# Mutations in a minibinder against a bacterial Pleckstrin homology domain-containing protein

The target was a bacterial Pleckstrin homology domain-containing protein from Actinomycetota.

Target sequence: MFADVVITETLVTIRFSRYDKFLNASKRDISFRRDQLISLDLGPELVRECRGMRAPGTYGFGVIAGTYRQRHGVKHFWNVRKKLADYTIRFNLLGNEFDSIVVQVGDPKAISESLGRHSVSQ

Starting binder sequence: QIKKEDIIGKIKGNIPQVDENGEEVFIKLLKTFYRDKNGEIRVNYEILNAKSVSEKAKEEIEKQTELRLELFQDYMAEQ

Folding the sequences together gives this model.
Amino acid sequence: MFADVVITETLVTIRFSRYDKFLNASKRDISFRRDQLISLDLGPELVRECRGMRAPGTYGFGVIAGTYRQRHGVKHFWNVRKKLADYTIRFNLLGNEFDSIVVQVGDPKAISESLGRHSVSQ
Amino acid sequence: QIKKEDIIGKIKGNIPQVDENGEEVFIKLLKTFYRDKNGEIRVNYEILNAKSVSEKAKEEIEKQTELRLELFQDYMAEQ
């Protein structure tokens, strides 16, 4: 239900349960390099911001899971439950397969702090 | 014929396609996961909102259905 985020010096890997992989129709965990990260967004409002055409994935019964496609090859990855809206984090990316990844984690602020320690602001 | 007691789960899916007017529409699917007489996990799909589909759409339906089956089998093996 919550994704597991593994952060190294160069890489962020988001691991999903097998059931969540079934819902998002993806065999793989998702990775991005830390230098691909443009910004982070946190908060419950994110669950209402899903845009694009889902292919593949699952939508319904409070689940938003899968790949969402927009024009010009723009892709977003979603794995959220509306009931867990407060735990939602969005990674905004450049040069990755996905332009954003939206997931839910047990402590979004801790993830944000871990990734912000490299002087992203100020 | 899939017996009710052999059904393990159902899920809805969507496949995009373009209709005769050039408008984007979705092929809506119901996928039913069940155990066959040998105990193997299988999937059947039913198209809910169209009588027929293009060959390209059929290929995408089959590809996505096979992937979903593999993922479901993975999940069930973890249980």

All structures and binding outcomes described here were predicted computationally rather than measured.

## G to V at position 13, R to Q at position 68

Binder G13 had no stable target contact, while R68 lay against target F22 and A25 and hydrogen-bonded to T58 and the G57 backbone. The modelled interaction got stronger, and both mutations were kept. V13 made no stable contact either, and Q68 touched target F22 and bonded to its backbone. These contacts did not explain the gain, although valine may have stabilized the first strand.

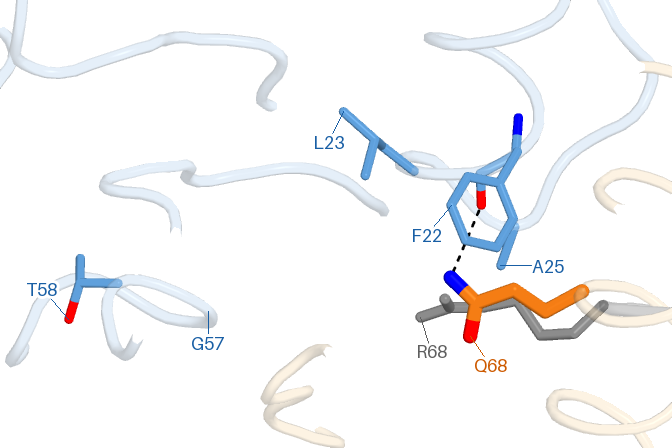
R to Q at position 68 near target F22, G57 and T58, with the old side chain gray, the new one orange and target residues blue. These views use one predicted model apiece and draw its polar contacts as dashes; the text counts only contacts that most of the models share.

## G to Y at position 22, E to W at position 70

Binder G22 grazed target R71, and E70, on the helix, formed a salt bridge with target K27. The variant showed a large predicted loss and was discarded. It could not be placed reliably on the target, so the missing charge pair was only a possible cause.

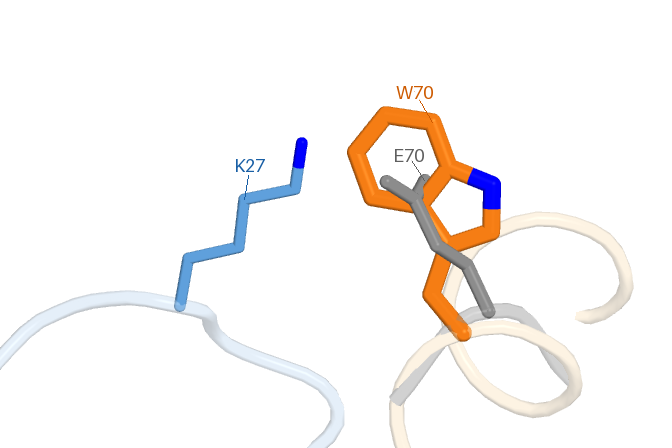
E to W at position 70 beside target K27, overlaid on the earlier pose.

## Q to I at position 68, D to Y at position 74

On the binder helix, Q68 bonded to the backbone of target F22, and D74 lightly touched target R18. The pair was predicted to be strongly deleterious and was dropped. No dependable binding mode emerged, perhaps partly because an isoleucine side chain cannot hydrogen-bond.

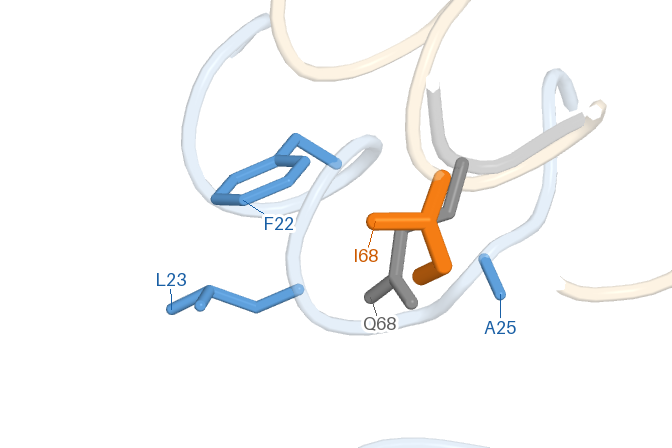
Q to I at position 68 near target F22, L23 and A25, overlaid on the earlier pose.

## P to M at position 16, E to K at position 23

Binder P16 brushed target T67 and R69, and E23 formed a salt bridge with target R71. This was a poorer predicted binder than the best design so far. M16 rested against target A55 and R69, but K23 had no stable partner, suggesting that charge reversal cost more than the packing returned.

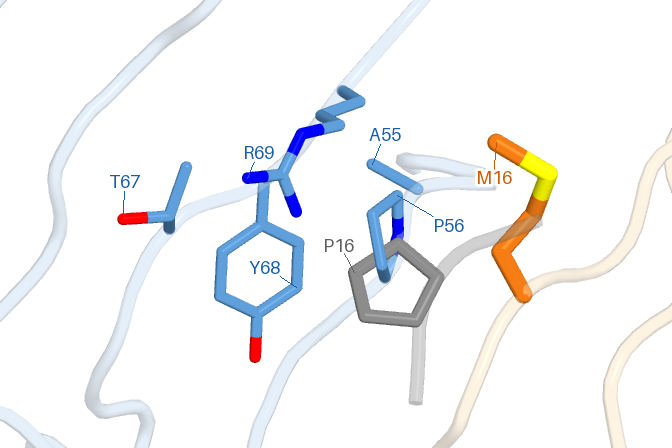
P to M at position 16 near target A55, T67 and R69.

## I to V at position 11, N to I at position 14

In the binder's first strand, I11 contacted target F22, and N14 skimmed target A55, P56 and G57. The mutations were predicted to be neutral and were not kept. V11 touched target F22 and T58, while I14 met target Y59 and formed a backbone hydrogen bond with G57. The added contacts brought no evident advantage.

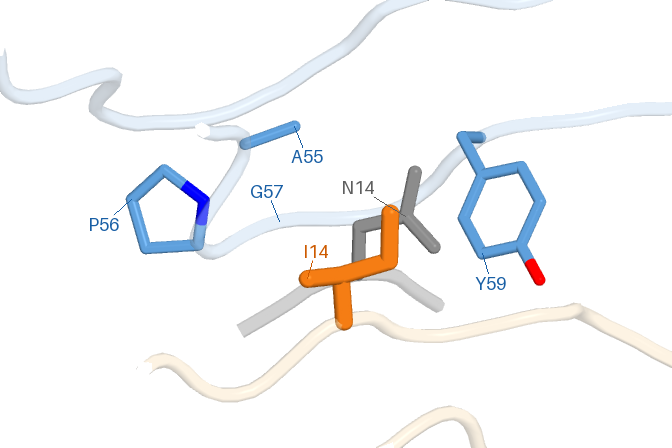
N to I at position 14 near target G57 and Y59.

## P to L at position 16, Q to I at position 68, L to H at position 71

Binder P16 grazed target T67 and R69, Q68 bonded to target F22, and L71 sat among target K21, F22, A25, S26 and K27. The modelled interaction got much weaker, and the variant was rejected. Its placement was uncertain. Polar histidine may have suited the leucine's site poorly, and isoleucine again removed hydrogen bonding from side chain 68.

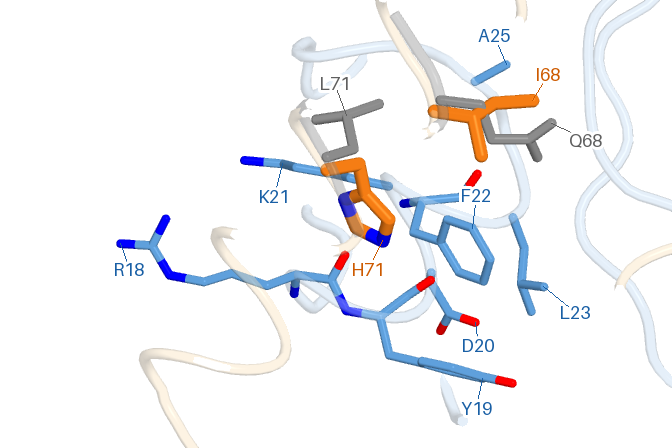
L to H at position 71 and Q to I at position 68 near target K21, F22 and A25, overlaid on the earlier pose.

## G to V at position 9, E to N at position 24

Binder G9 lacked a stable contact, and E24 only brushed target Y68 and R69. A predicted gain made this the best design so far. V9 reached target F22, while N24 grazed target R54. Extra nonpolar cover for the F22 ring was a plausible reason, though neither mutation was tested alone.

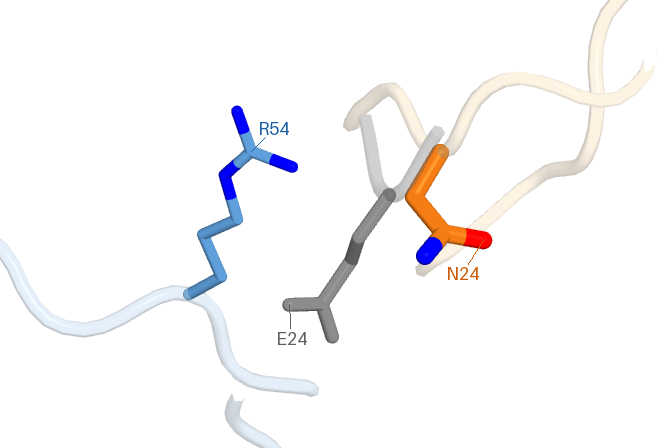
E to N at position 24 near target R54, with the old binder overlaid on the new pose.

## P to I at position 16, K to D at position 28

Binder P16 now rested on target P56, and K28 lightly touched target Y59. The result was a predicted loss, and neither mutation was kept. I16 contacted target A55 instead, and D28 had no steady partner. Binder D74 gained a salt bridge to target R18, but Q68 lost a hydrogen bond to target T58, suggesting an unfavorable shift in seating.

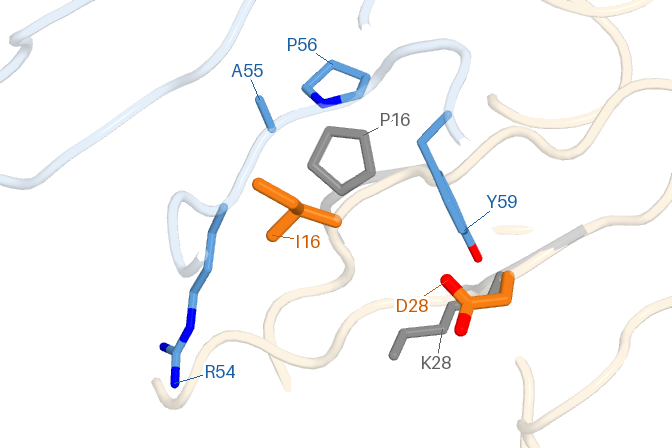
P to I at position 16 and K to D at position 28 near target A55, P56 and Y59.

## K to L at position 12, N to Q at position 14, Q to R at position 73

Binder K12 paired backbones with target Y59 and touched F61. Binder N14 hydrogen-bonded to target A55, G57 and Y59, while Q73 had no stable contact. The combination was predicted to be beneficial and was carried forward.

L12 kept the backbone bond and lay against target G60 and F61, Q14 bonded to target R54, and R73 remained unengaged. Binder P16, N24 and F26 also gained contact with target M53. Better nonpolar packing may have contributed, but no mutation was isolated.

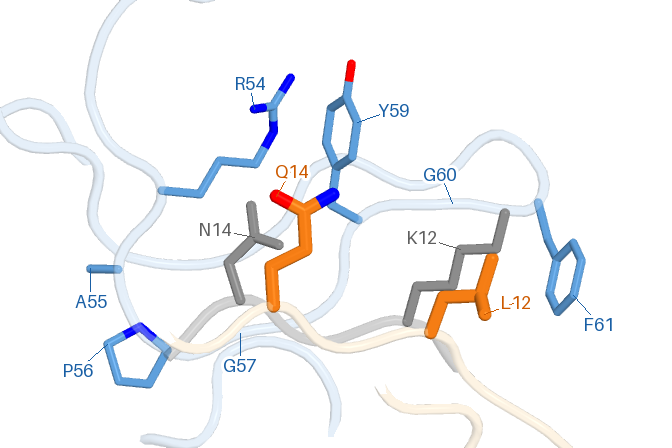
K to L at position 12 and N to Q at position 14 near target R54, Y59 and F61.

## F to D at position 26, Y to M at position 75

Binder F26 leaned on target M53 and R54, and Y75 on target R18 and Y19. The modelled interaction weakened, so the variant was set aside. D26 found no stable partner, whereas M75 kept tyrosine's neighbors. Losing either aromatic surface could have been responsible.

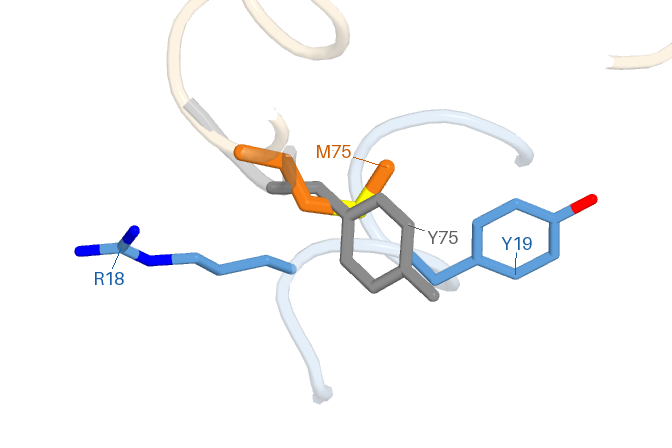
Y to M at position 75 beside target R18 and Y19.

## V to L at position 13, E to W at position 70

Binder V13 skimmed target G57, and E70 paired with target K27. A large predicted loss ruled the variant out. L13 reached target T58, and W70 lay against K27 without a salt bridge. Both variants carrying W70 had fared badly, consistent with a preference for negative charge there.

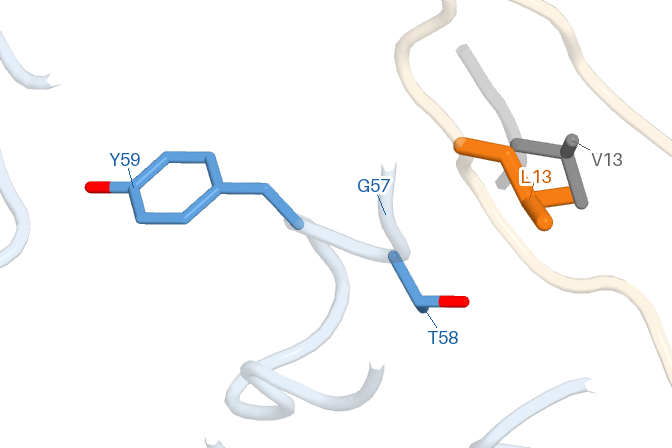
V to L at position 13 near target G57, T58 and Y59.

## E to R at position 60, Q to M at position 64, F to K at position 72

Binder E60 had no stable contact, Q64 touched target P56, and F72 met target F22. The variant was a poorer predicted binder and was dropped. R60 reached target P56, M64 contacted target A25, P56 and G57, and K72 stayed against F22. Placing a charge beside that ring may have outweighed the added packing.

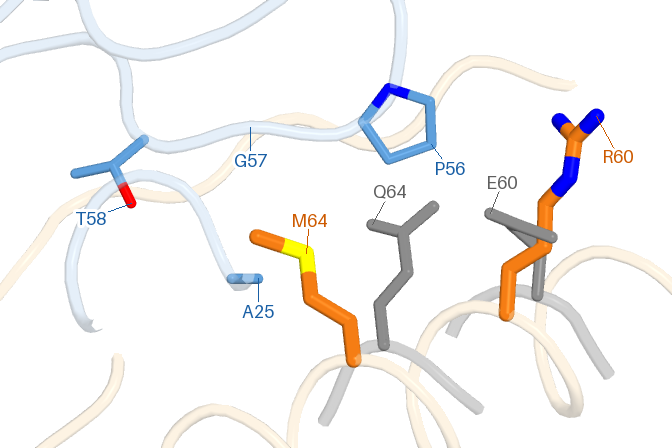
Q to M at position 64 and E to R at position 60 near target A25, P56 and G57.

## I to M at position 11, E to L at position 78

Binder I11 contacted target F22 and T58, and E78 lay against target R18. The modelled interaction became far weaker, and neither mutation was retained. M11 touched only F22, while L78 still met R18. These modest changes did not fully explain the loss, although removing a strand-favoring branched residue or an acid near arginine could have mattered.

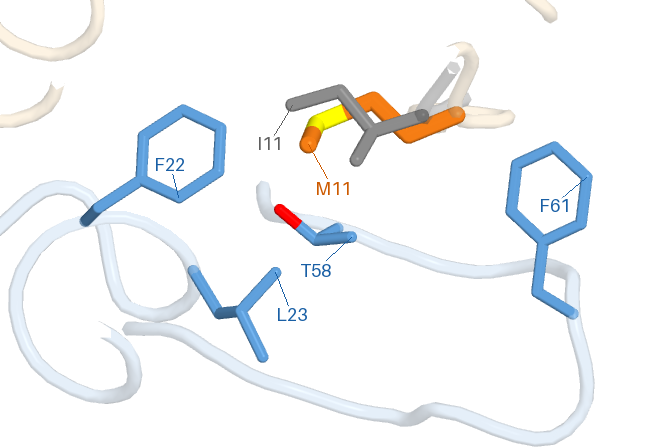
I to M at position 11 near target F22 and T58.

## L to W at position 71, D to A at position 74

Binder L71 nestled among target K21, F22 and A25 through K27, and D74 formed a salt bridge with target R18. The pair was predicted to be highly deleterious and was discarded. No reliable complex was obtained. Tryptophan may have been too bulky, and alanine could not preserve the charge pair.

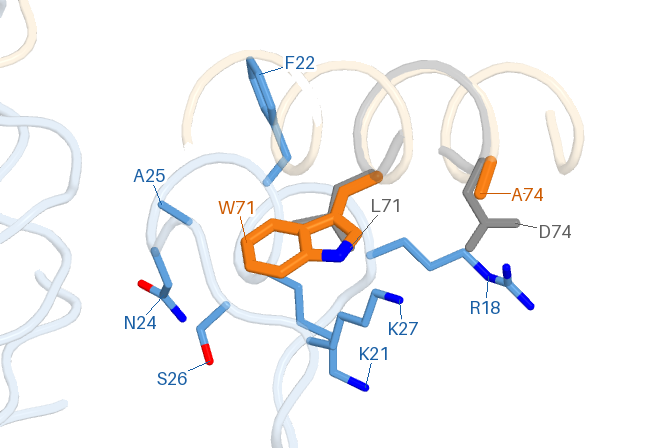
L to W at position 71 and D to A at position 74 near target R18, F22 and K27, overlaid on the earlier pose.

## F to Y at position 33, E to Q at position 70

Binder F33 touched target F22, and E70 paired with target K27. A predicted loss left the best design so far unchanged. Y33 still met F22, but Q70 disengaged, and binder D74 lost its salt bridge to target R18. Reduced charge pairing was a likely cause, although the added hydroxyl could also have contributed.

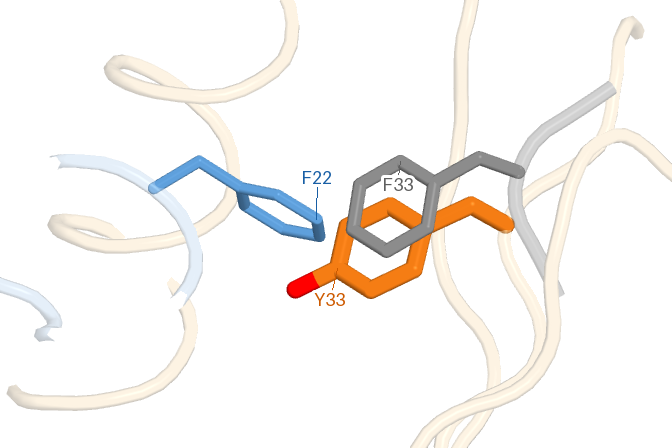
F to Y at position 33 beside target F22.

## F to D at position 26, Q to R at position 68

Binder F26 lay against target M53 and R54, while Q68 touched target F22 and A25 and bonded to the F22 backbone. This variant was a better predicted binder and was adopted. D26 formed a salt bridge with target R54, and R68 hydrogen-bonded to target T58 and the F22 and L23 backbones. Binder Q14 also gained a backbone bond with target G57.

This polar network plausibly drove the gain. D26 had earlier accompanied a loss, and removing R68 a gain, so their value may have depended on the surrounding sequence.

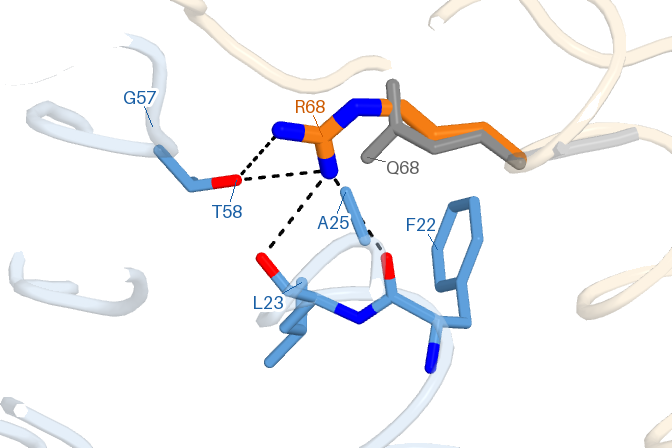
Q to R at position 68 near target F22, L23 and T58.

## Q to Y at position 14, P to Q at position 16, R to Q at position 68

Binder Q14 engaged target G57 and Y59, P16 rested on target A55 and P56, and R68 bonded to target F22, L23 and T58. The modelled interaction got weaker, and the mutations were not kept. Y14 retained only Y59, Q16 made glancing contacts, and Q68 lost the bonds to L23 and T58. Any of these losses could have contributed.

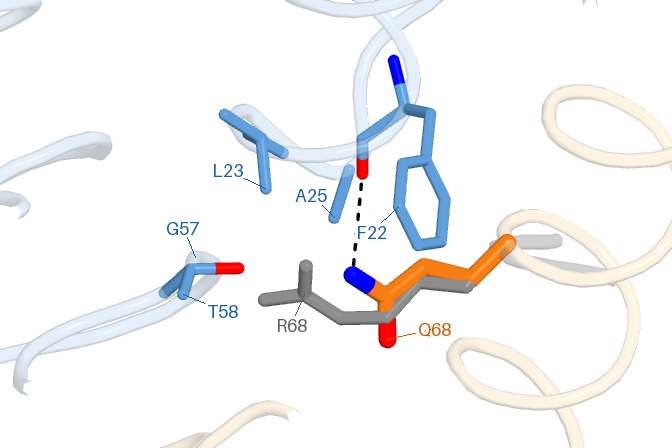
R to Q at position 68 near target F22, L23 and T58.

## The final design and the target's preferences

The best design overall came from F to D at position 26 with Q to R at position 68, which restored the original arginine. It also carried V9, L12, V13, Q14, N24 and R73, and was a far better predicted binder than the start, with a confidently modelled interface.

Final binder sequence: QIKKEDIIVKILVQIPQVDENGENVDIKLLKTFYRDKNGEIRVNYEILNAKSVSEKAKEEIEKQTELRLELFRDYMAEQ

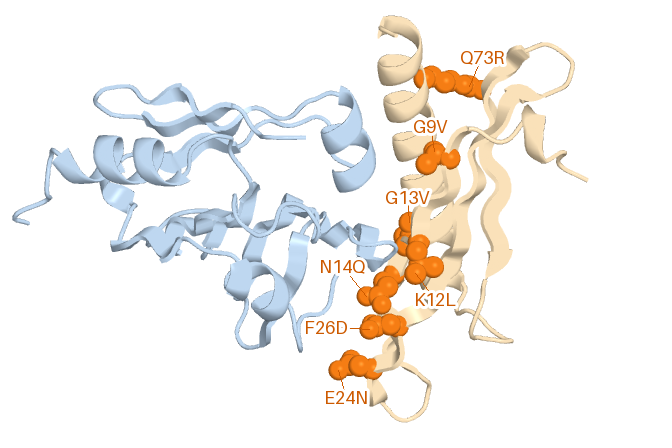
The final complex, with the target pale blue, the binder pale orange and side chains that differ from the start as orange spheres.

The predictions favored nonpolar side chains around target F22, supplied by binder V9, I11, F33, L71 and F72. They also favored a strand pairing its backbone with target Y59 and G57 through binder L12 and Q14. Nearby, binder I15 and P16 covered target P56, and L12 and L30 covered target F61.

Around this core, the preferred design matched target bases with binder acids: R54 with D26, K27 with E70, and R18 with D74 and E78. Aromatic binder Y75 lay over target R18 and Y19, while binder R68 linked the target's helix and strand through hydrogen bonds.

Mutations were always tested in groups, so individual effects remained inferences. With that limit, the predictions argued against removing the binder's acids at 70, 74 or 78, replacing P16, or introducing methionine at 11, isoleucine at 68, histidine or tryptophan at 71, or lysine at 72.